# Mutating a nanobody against a GIY-YIG protein

The target was a bacterial protein containing a GIY-YIG domain. The binding site lay mainly in its C-terminal helices and loops, together with neighbouring strands, and offered both hydrophobic and charged side chains.

Target sequence: MTKNNHFIYILTNKNHTTFYVGRTIDLIQRIYTHRQKLVEGFTKKYNLTKLVYFESGGDFESSLARERKIKKYCRAWKKNLIESINPEWKDLYNLITKT

Starting nanobody: QVQLVESGGGLVQAGDSLRLSCAASGRTSRLYNMAWFRQAPGKEREFVAAINLKGGSTYYADSVRGRFTISKDNAKNTVNLRMNSLKSEDTAIYYCAASTLNLRSMVGEERFYDYWGQGTQVTVSS

A model of the two together, with the target as the first chain:
């Protein structure tokens, strides 16, 4: 992952019922932090550790706008977005950490 | 479970053509992308070409664009790589790979491929 790319990502729980949308410049480190529950907040409270979607968002302003847009999606639209790249709902973390 | 078997490798002279085939078996309906990667001695494995199995879109590394053609045969669950105008730089082990993800722009990133063949050697003598 390049350090200059912004990523938008979606985390979910085991049953795929609750979603968290985030943005970061370091996807691997940020998802690691969520998986280890090292910060208080929504993802720790609802055990949202499964990475099911990410996209490269380009620059800061476009990625911020994209994140805000996706956060407003209803559950069905978030599921459609996830399934557009990840139809089997695989945990993508293990894939992105391969070097 | 999916198995991939490559065939068609061999020794050829520069300028020759060669056709590689990759047969997929098992739960092949799960696959969205298939690709060829290659690894020359002492080098990192690199992307060669990919095809989207649902829509048919094709993708090529710059080093092979115009010389190699990837295609699919849906009836046989096979993907072929026709390699024309071979150069000594094309000498490598060629691997077939497949993914259950719809990779789009990420088709060149080997870490997203779940299934791999054992590879077939292509040697281009000058």
């Amino acid at each position: 992952m390049t350090k200059n790319n912004h990523f938008i990502y979606i985390l979910t729980n085991k049953n795929h019922t609750t979603f968290y949308v985030g943005r970061t410049i370091d996807l691997i480190q940020r998802i690691y932090t969520h998986r280890q529950k090292l910060v208080e907040g929504f993802t720790k409270k609802y055990n949202l550790t499964k990475l099911v979607y990410f996209e490269s968002g380009g620059d800061f302003e476009s990625s911020l706008a994209r994140e805000r847009k996706i956060k407003k999606y209803c559950r069905a639209w978030k599921k459609n977005l996830i399934e557009s790249i990840n139809p089997e709902w695989k945990d993508l973390y293990n894939l992105i950490t391969k070097t | 479970q999916v198995q991939l078997v490559e065939s068609g490798g061999g020794l050829v002279q520069a300028g020759d053509s060669l056709r590689l085939s990759c047969a997929a078996s098992g739960r092949t309906s799960r696959l969205y992308n298939m690709a060829w990667f290659r690894q020359a001695p002492g080098k990192e494995r690199e992307f060669v070409a990919a095809i989207n199995l649902k829509g048919g879109s094709t993708y090529y590394a710059d080093s092979v664009r115009g010389r190699f053609t990837i295609s699919k045969d849906n009836a046989k669950n096979t993907v072929n790589l026709r390699m024309n105008s071979l150069k000594s730089e094309d000498t490598a082990i060629y691997y077939c790979a497949a993914s259950t993800l719809n990779l789009r722009s990420m088709v060149g990133e080997e870490r997203f491929y779940d299934y791999w063949g054992q590879g077939t050697q292509v040697t281009v003598s000058s």

All structures and changes in binding were computed, and none was verified experimentally. Residues are numbered sequentially along each chain, without an antibody numbering scheme. Nanobody positions 30 and 32 lie in the CDR1 loop, and positions 100 to 114 in CDR3. Each step mutated the incumbent, the best nanobody up to that point.

## Step 1: Leu101 to Phe, Ser105 to Gly

Leu101, which rested against target Asn86 and Leu92, became Phe, while Ser105, with no persistent target contact, became Gly. Predicted affinity decreased sharply, and the starting design remained the incumbent. No reliable binding mode emerged. The ring may have been too bulky, or glycine may have loosened the loop.

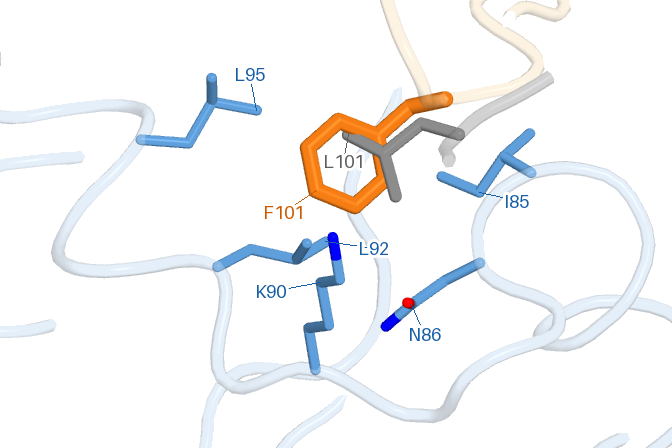
Leu101 to Phe, with the old side chain gray, the new one orange, and target residues including Asn86 and Leu92 blue. Each close-up shows one of several predicted models, with close polar atoms joined by dashes; the description keeps to bonds found in a majority of the models.

## Step 2: Arg30 to Lys, Phe112 to Met

Lys replaced Arg30, which formed a salt bridge with target Glu88, and Met replaced Phe112, which lay against target Phe54, Leu95 and Ile96. The pair was predicted to be strongly deleterious and was discarded. The complex could not be modelled with confidence. Lysine preserves charge but may have bridged less well, while flexible methionine may have anchored the loop poorly.

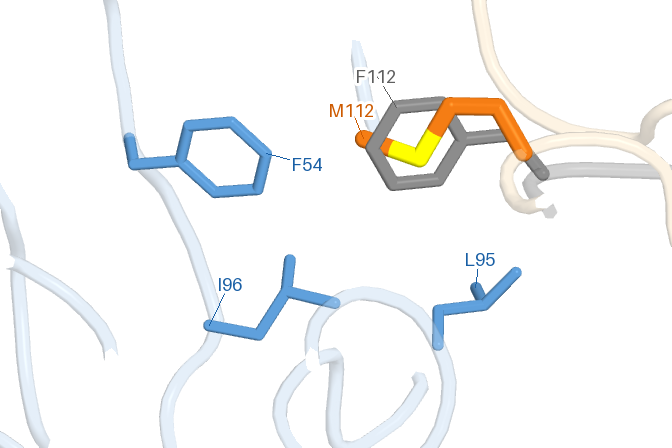
Phe112 to Met beside target Phe54, Leu95 and Ile96.

## Step 3: Thr100 to His, Phe112 to Met

The same Phe112 mutation was combined with His in place of Thr100, which touched target Glu88 and hydrogen-bonded to target Lys90. This was a far poorer predicted binder, so the incumbent stayed. Its placement was uncertain. Methionine was common to both losses, but neither step isolated it.

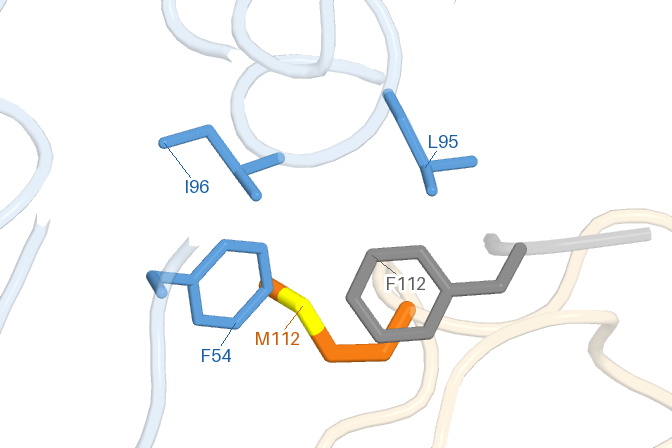
Phe112 to Met, with target Phe54, Leu95 and Ile96.

## Step 4: Thr100 to Tyr, Asn102 to Gln

Thr100, beside target Glu88 and Lys90, became Tyr. Asn102, which hydrogen-bonded to the backbone of target Ser84 and Ile85 and leaned on the latter, became Gln. The mutations were predicted to diminish binding greatly and were dropped. No dependable contacts could be assigned. Tyrosine may have crowded the interface, and glutamine's extra methylene could have misplaced the amide.

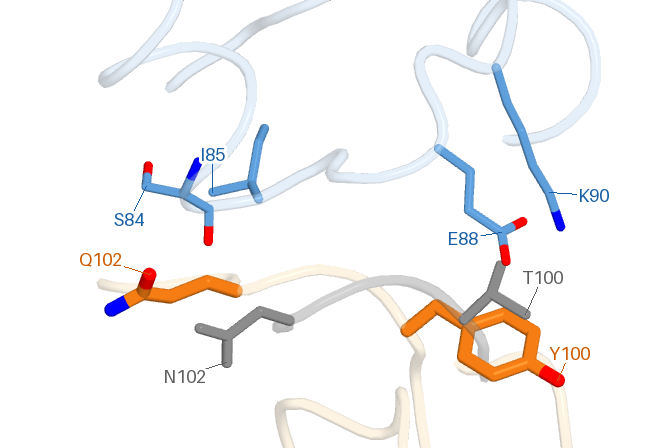
Thr100 to Tyr and Asn102 to Gln near target Ser84, Ile85, Glu88 and Lys90.

## Step 5: Asn102 to Asp, Phe112 to Tyr

Asp replaced the backbone-binding Asn102, and Tyr replaced Phe112 on the target's hydrophobic patch. Predicted affinity fell far below the incumbent's, and the bound geometry was unresolved. Aspartate's side chain cannot donate a hydrogen bond to a backbone carbonyl, and tyrosine's hydroxyl is costly to bury, so either could have been responsible.

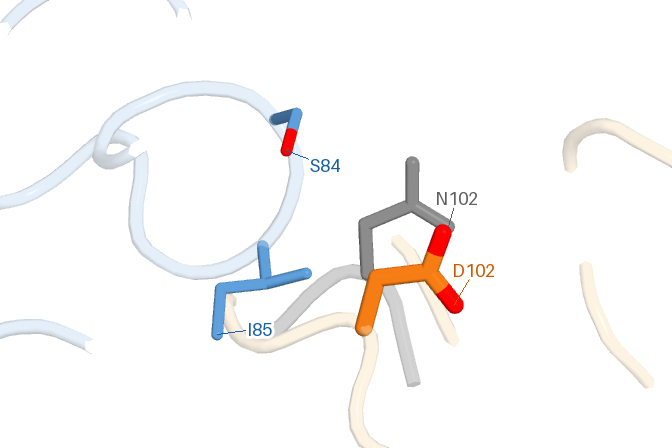
Asn102 to Asp beside target Ser84 and Ile85.

## Step 6: Arg104 to Gln, Phe112 to Asp

Arg104, which had no consistent target partner, became Gln, and Phe112, on the hydrophobic patch, became Asp. This combination was predicted to be very harmful and was rejected. Although no trustworthy complex was obtained, placing a charge against target Phe54, Leu95 and Ile96 was a plausible cause.

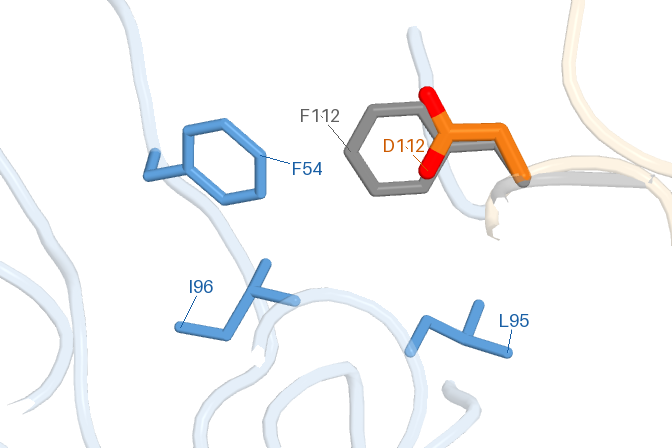
Phe112 to Asp, overlaid on the incumbent's pose, with target Phe54, Leu95 and Ile96.

## Step 7: Leu101 to Phe, Arg104 to Phe

Phenylalanine replaced both Leu101, next to target Asn86 and Leu92, and the unengaged Arg104. The variant was a much poorer predicted binder, leaving the starting design in place. It found no convincing orientation. A second loss with Phe101 suggested that a ring fitted badly there, although the accompanying mutations may have contributed.

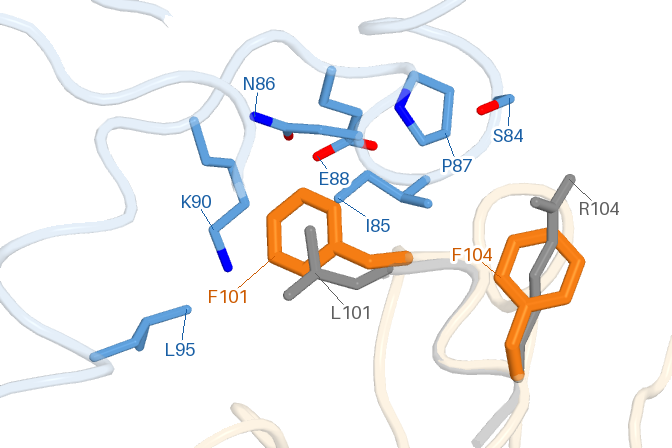
Leu101 to Phe and Arg104 to Phe, overlaid on the incumbent's pose, near target Ser84 through Glu88.

## Step 8: Tyr32 to Trp, Met106 to Phe

Tyr32, which lay against target Pro87, became Trp, and Met106, which contacted target Phe54, became Phe. The pair was predicted to be beneficial, and this variant became the incumbent.

Both new rings kept those partners, and nanobody Arg104 now settled against target Ile85. Tryptophan offers proline a broader aromatic face, while phenylalanine offers another aromatic ring a more rigid surface than methionine does. Either or both could have improved packing.

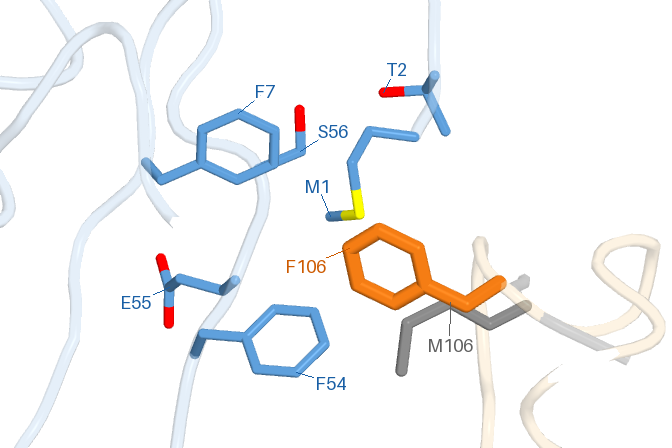
Met106 to Phe among target residues including Met1, Phe7, Phe54 and Glu55.

## Step 9: Asn102 to Asp, Arg104 to Gly

In the new incumbent, Asn102 and Arg104 both hydrogen-bonded to target Ser84 and touched target Ile85. They became Asp and Gly, respectively. Predicted affinity decreased steeply, and neither mutation was kept. The interface was poorly defined. Asp102 again removed a hydrogen-bond donor, and glycine deleted the other side chain, probably weakening the hold on this segment.

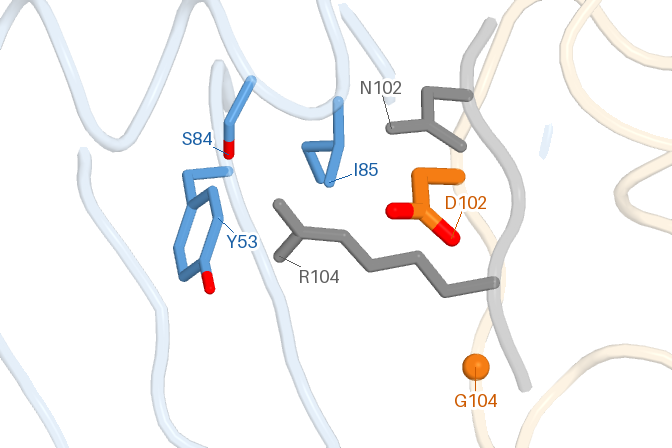
Asn102 to Asp and Arg104 to Gly near target Tyr53, Ser84 and Ile85.

## Step 10: Arg111 to Lys, Asp114 to Leu

Lys replaced Arg111, which lay along target Met1, Ile96 and Lys98 and hydrogen-bonded with the latter two. Leu replaced Asp114, the salt-bridge partner of target Lys90. The pair was predicted to be severely deleterious and was set aside. New contacts were indeterminate, but leucine cannot balance the target lysine's charge, and losing arginine's guanidinium group may have added to the cost.

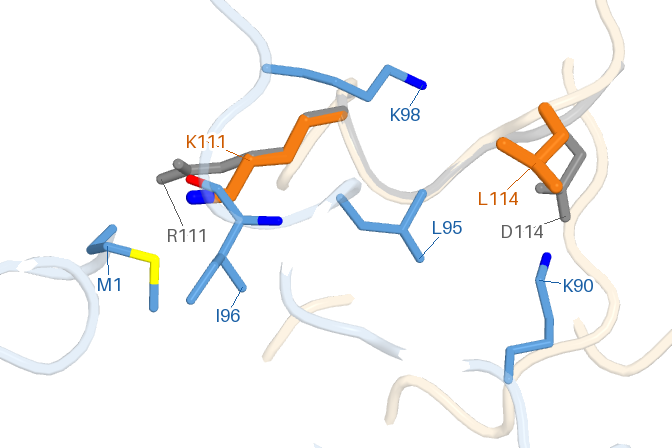
Arg111 to Lys and Asp114 to Leu, overlaid on the incumbent's pose, near target Lys90, Ile96 and Lys98.

## Step 11: Leu101 to Met, Glu110 to Tyr

Leu101, against target Asn86 and Leu92, became Met, and Glu110, which lacked a stable contact, became Tyr. Together they were predicted to boost binding, and both entered the incumbent.

Met101 kept the contact with target Leu92 but not Asn86, and Tyr110 only grazed target Thr99. Nanobody Arg111 also lost its hydrogen bond to the backbone of target Ile96. These contacts did not explain the gain.

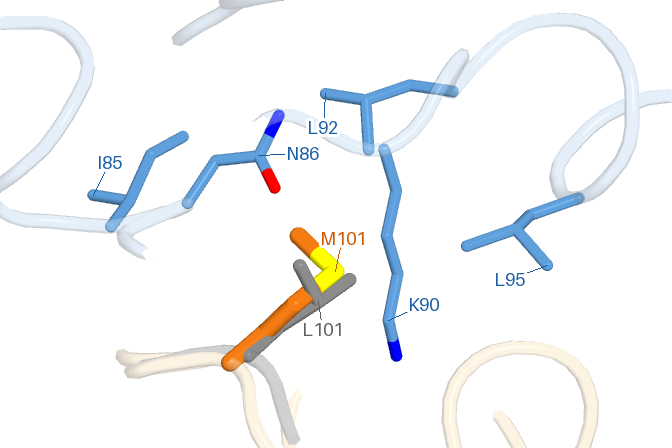
Leu101 to Met among target residues including Asn86, Leu92 and Leu95.

## Step 12: Thr100 to Phe, Arg104 to Asn

Phe replaced Thr100, which hydrogen-bonded to target Lys90, and Asn replaced Arg104, which engaged target Ser84 and Ile85. A large decrease in predicted affinity left the incumbent unchanged. The variant could not be placed reliably. Phenylalanine adds bulk and lacks threonine's hydroxyl, while asparagine may have been too short to reach arginine's partners.

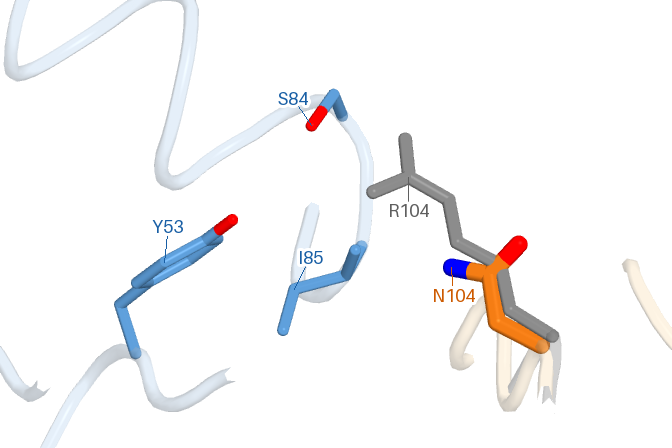
Arg104 to Asn, overlaid on the incumbent's pose, with target Tyr53, Ser84 and Ile85.

## Step 13: Asn102 to Phe, Arg104 to Leu

Asn102 and Arg104, both hydrogen-bonded to target Ser84, became Phe and Leu. The mutations were predicted to be highly harmful and were discarded. No clear binding mode remained. Neither new side chain can form hydrogen bonds, which suggested that hydrophobic bulk could not replace the polar contacts here.

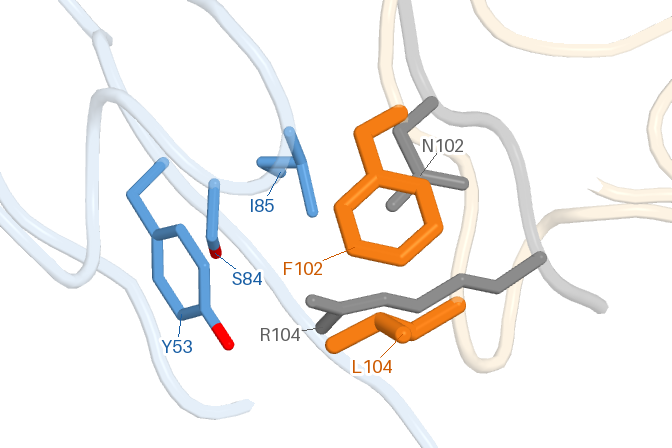
Asn102 to Phe and Arg104 to Leu near target Tyr53, Ser84 and Ile85.

## Step 14: Thr100 to Asp, Met101 to Tyr

Thr100, beside target Glu88 and Lys90, became Asp, and Met101, against target Leu92, became Tyr. The result was a far poorer predicted binder than the incumbent, with uncertain geometry. Target Glu88 may have repelled the aspartate despite the nearby lysine. Tyrosine, like phenylalanine earlier, may have been too bulky at position 101.

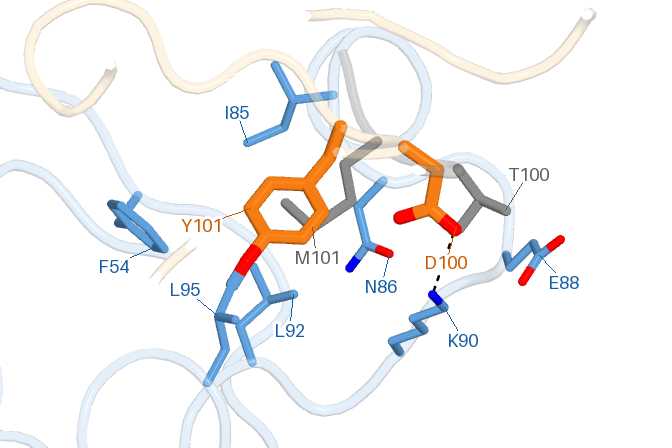
Thr100 to Asp and Met101 to Tyr near target Glu88, Lys90 and Leu92.

## Step 15: Thr100 to Phe, Arg111 to Ser

Phe again replaced Thr100 next to target Glu88 and Lys90. Ser replaced Arg111, which lay against target Lys98 and hydrogen-bonded to its backbone. The pair was predicted to diminish binding markedly and was rejected. No credible interface appeared. Every replacement of Thr100 had accompanied a loss, consistent with a preference for a small, neutral, polar residue, although serine's short reach could also have mattered.

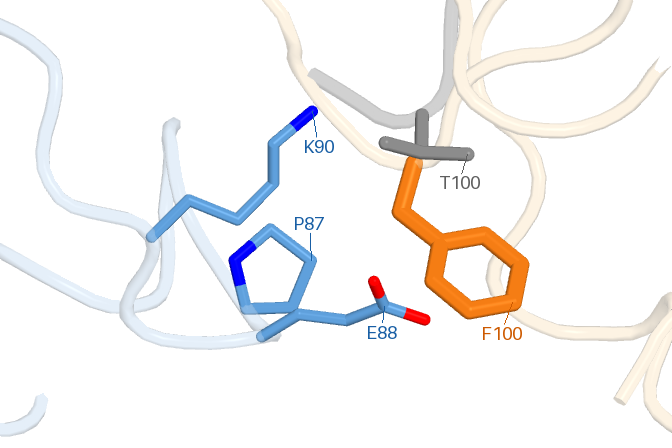
Thr100 to Phe beside target Pro87, Glu88 and Lys90.

## Step 16: Arg30 to Thr, Arg111 to Trp

Arg30, paired with target Glu88, became Thr, and Arg111, alongside target Lys98, became Trp. Predicted affinity decreased greatly, and the incumbent was retained. The modelled arrangement was unreliable. Threonine cannot form the salt bridge, and a rigid indole probably could not reproduce arginine's approach to the target backbone.

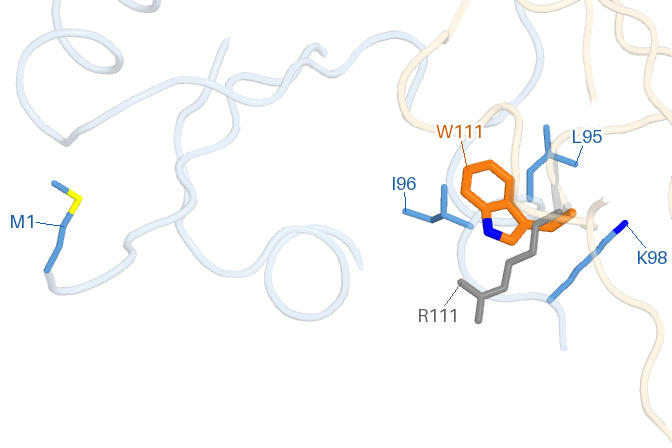
Arg111 to Trp near target Met1, Leu95, Ile96 and Lys98.

## Step 17: Phe112 to Leu, Asp114 to Glu

Leu replaced Phe112 against target Phe54, Leu95 and Ile96, and Glu replaced Asp114 opposite target Lys90. The mutations were predicted to be helpful and were carried forward.

Leu112 still contacted target Phe54 and Leu95, though no longer Ile96. Glu114 kept the salt bridge and also lay against target Lys90. Nanobody Met101 gained contacts with target Asn86 and Leu95, while nanobody Arg30 came near the like-charged target Lys90, a possible cost. Glutamate's longer reach may have improved the pairing, and compact, branched leucine may have let the loop settle better than the other residues tried at 112. Their contributions were not separated.

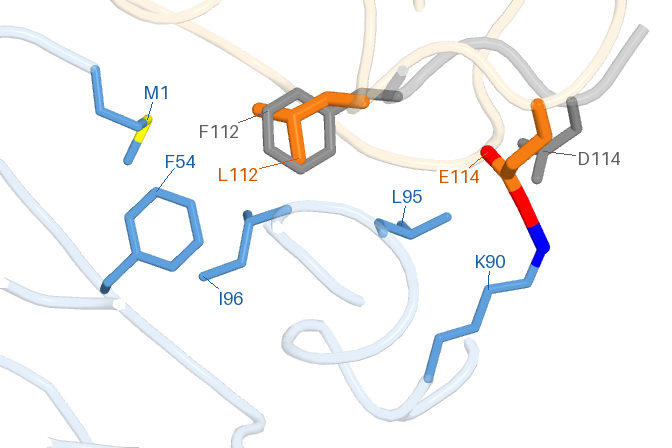
Phe112 to Leu and Asp114 to Glu near target Phe54, Lys90 and Leu95.

## The resulting design

The step 17 variant was the best overall, a far better predicted binder than the start, with a confidently modelled interface. It carried Tyr32 to Trp, Leu101 to Met, Met106 to Phe, Glu110 to Tyr, Phe112 to Leu and Asp114 to Glu.

Final nanobody: QVQLVESGGGLVQAGDSLRLSCAASGRTSRLWNMAWFRQAPGKEREFVAAINLKGGSTYYADSVRGRFTISKDNAKNTVNLRMNSLKSEDTAIYYCAASTMNLRSFVGEYRLYEYWGQGTQVTVSS

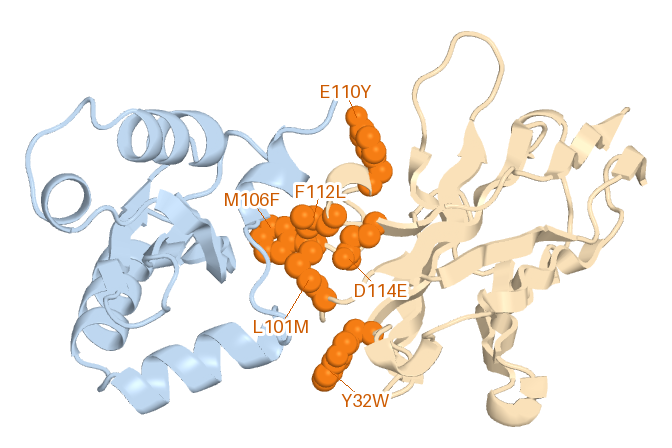
The whole final complex, with the target pale blue, the nanobody pale orange and the mutated side chains as orange spheres.

## What this target wants from a binder

Because mutations always came in pairs, preferences at single positions remained inferences. On the target's nonpolar surfaces, the predictions favored hydrophobic side chains of matching shape. Aromatic rings suited position 32, with Trp against target Pro87, and position 106, where Phe finally touched target Met1, Phe7, Phe54 and Glu55. Nonaromatic residues suited the adjoining patch, with Met101 against target Asn86, Leu92 and Leu95, and Leu112 against target Phe54 and Leu95.

Around these contacts, the predictions favored preserving polar chemistry: Arg30 and a small Thr100 at target Glu88, Asn102 and Arg104 at target Ser84 and Ile85, Arg111 along target Ile96 and Lys98, and an acidic residue at 114 for target Lys90. Nanobody Glu109 and the backbone of Tyr113 added hydrogen bonds to target Met1 and Lys98, respectively, but were never varied.

The predictions argued against rings at 100 to 102, aspartate at 100 or 102, and Met, Tyr or Asp at 112, as well as removing the interface arginines or either salt bridge. Even conservative mutations accompanied large predicted losses, so chemical similarity alone was a poor guide to fit.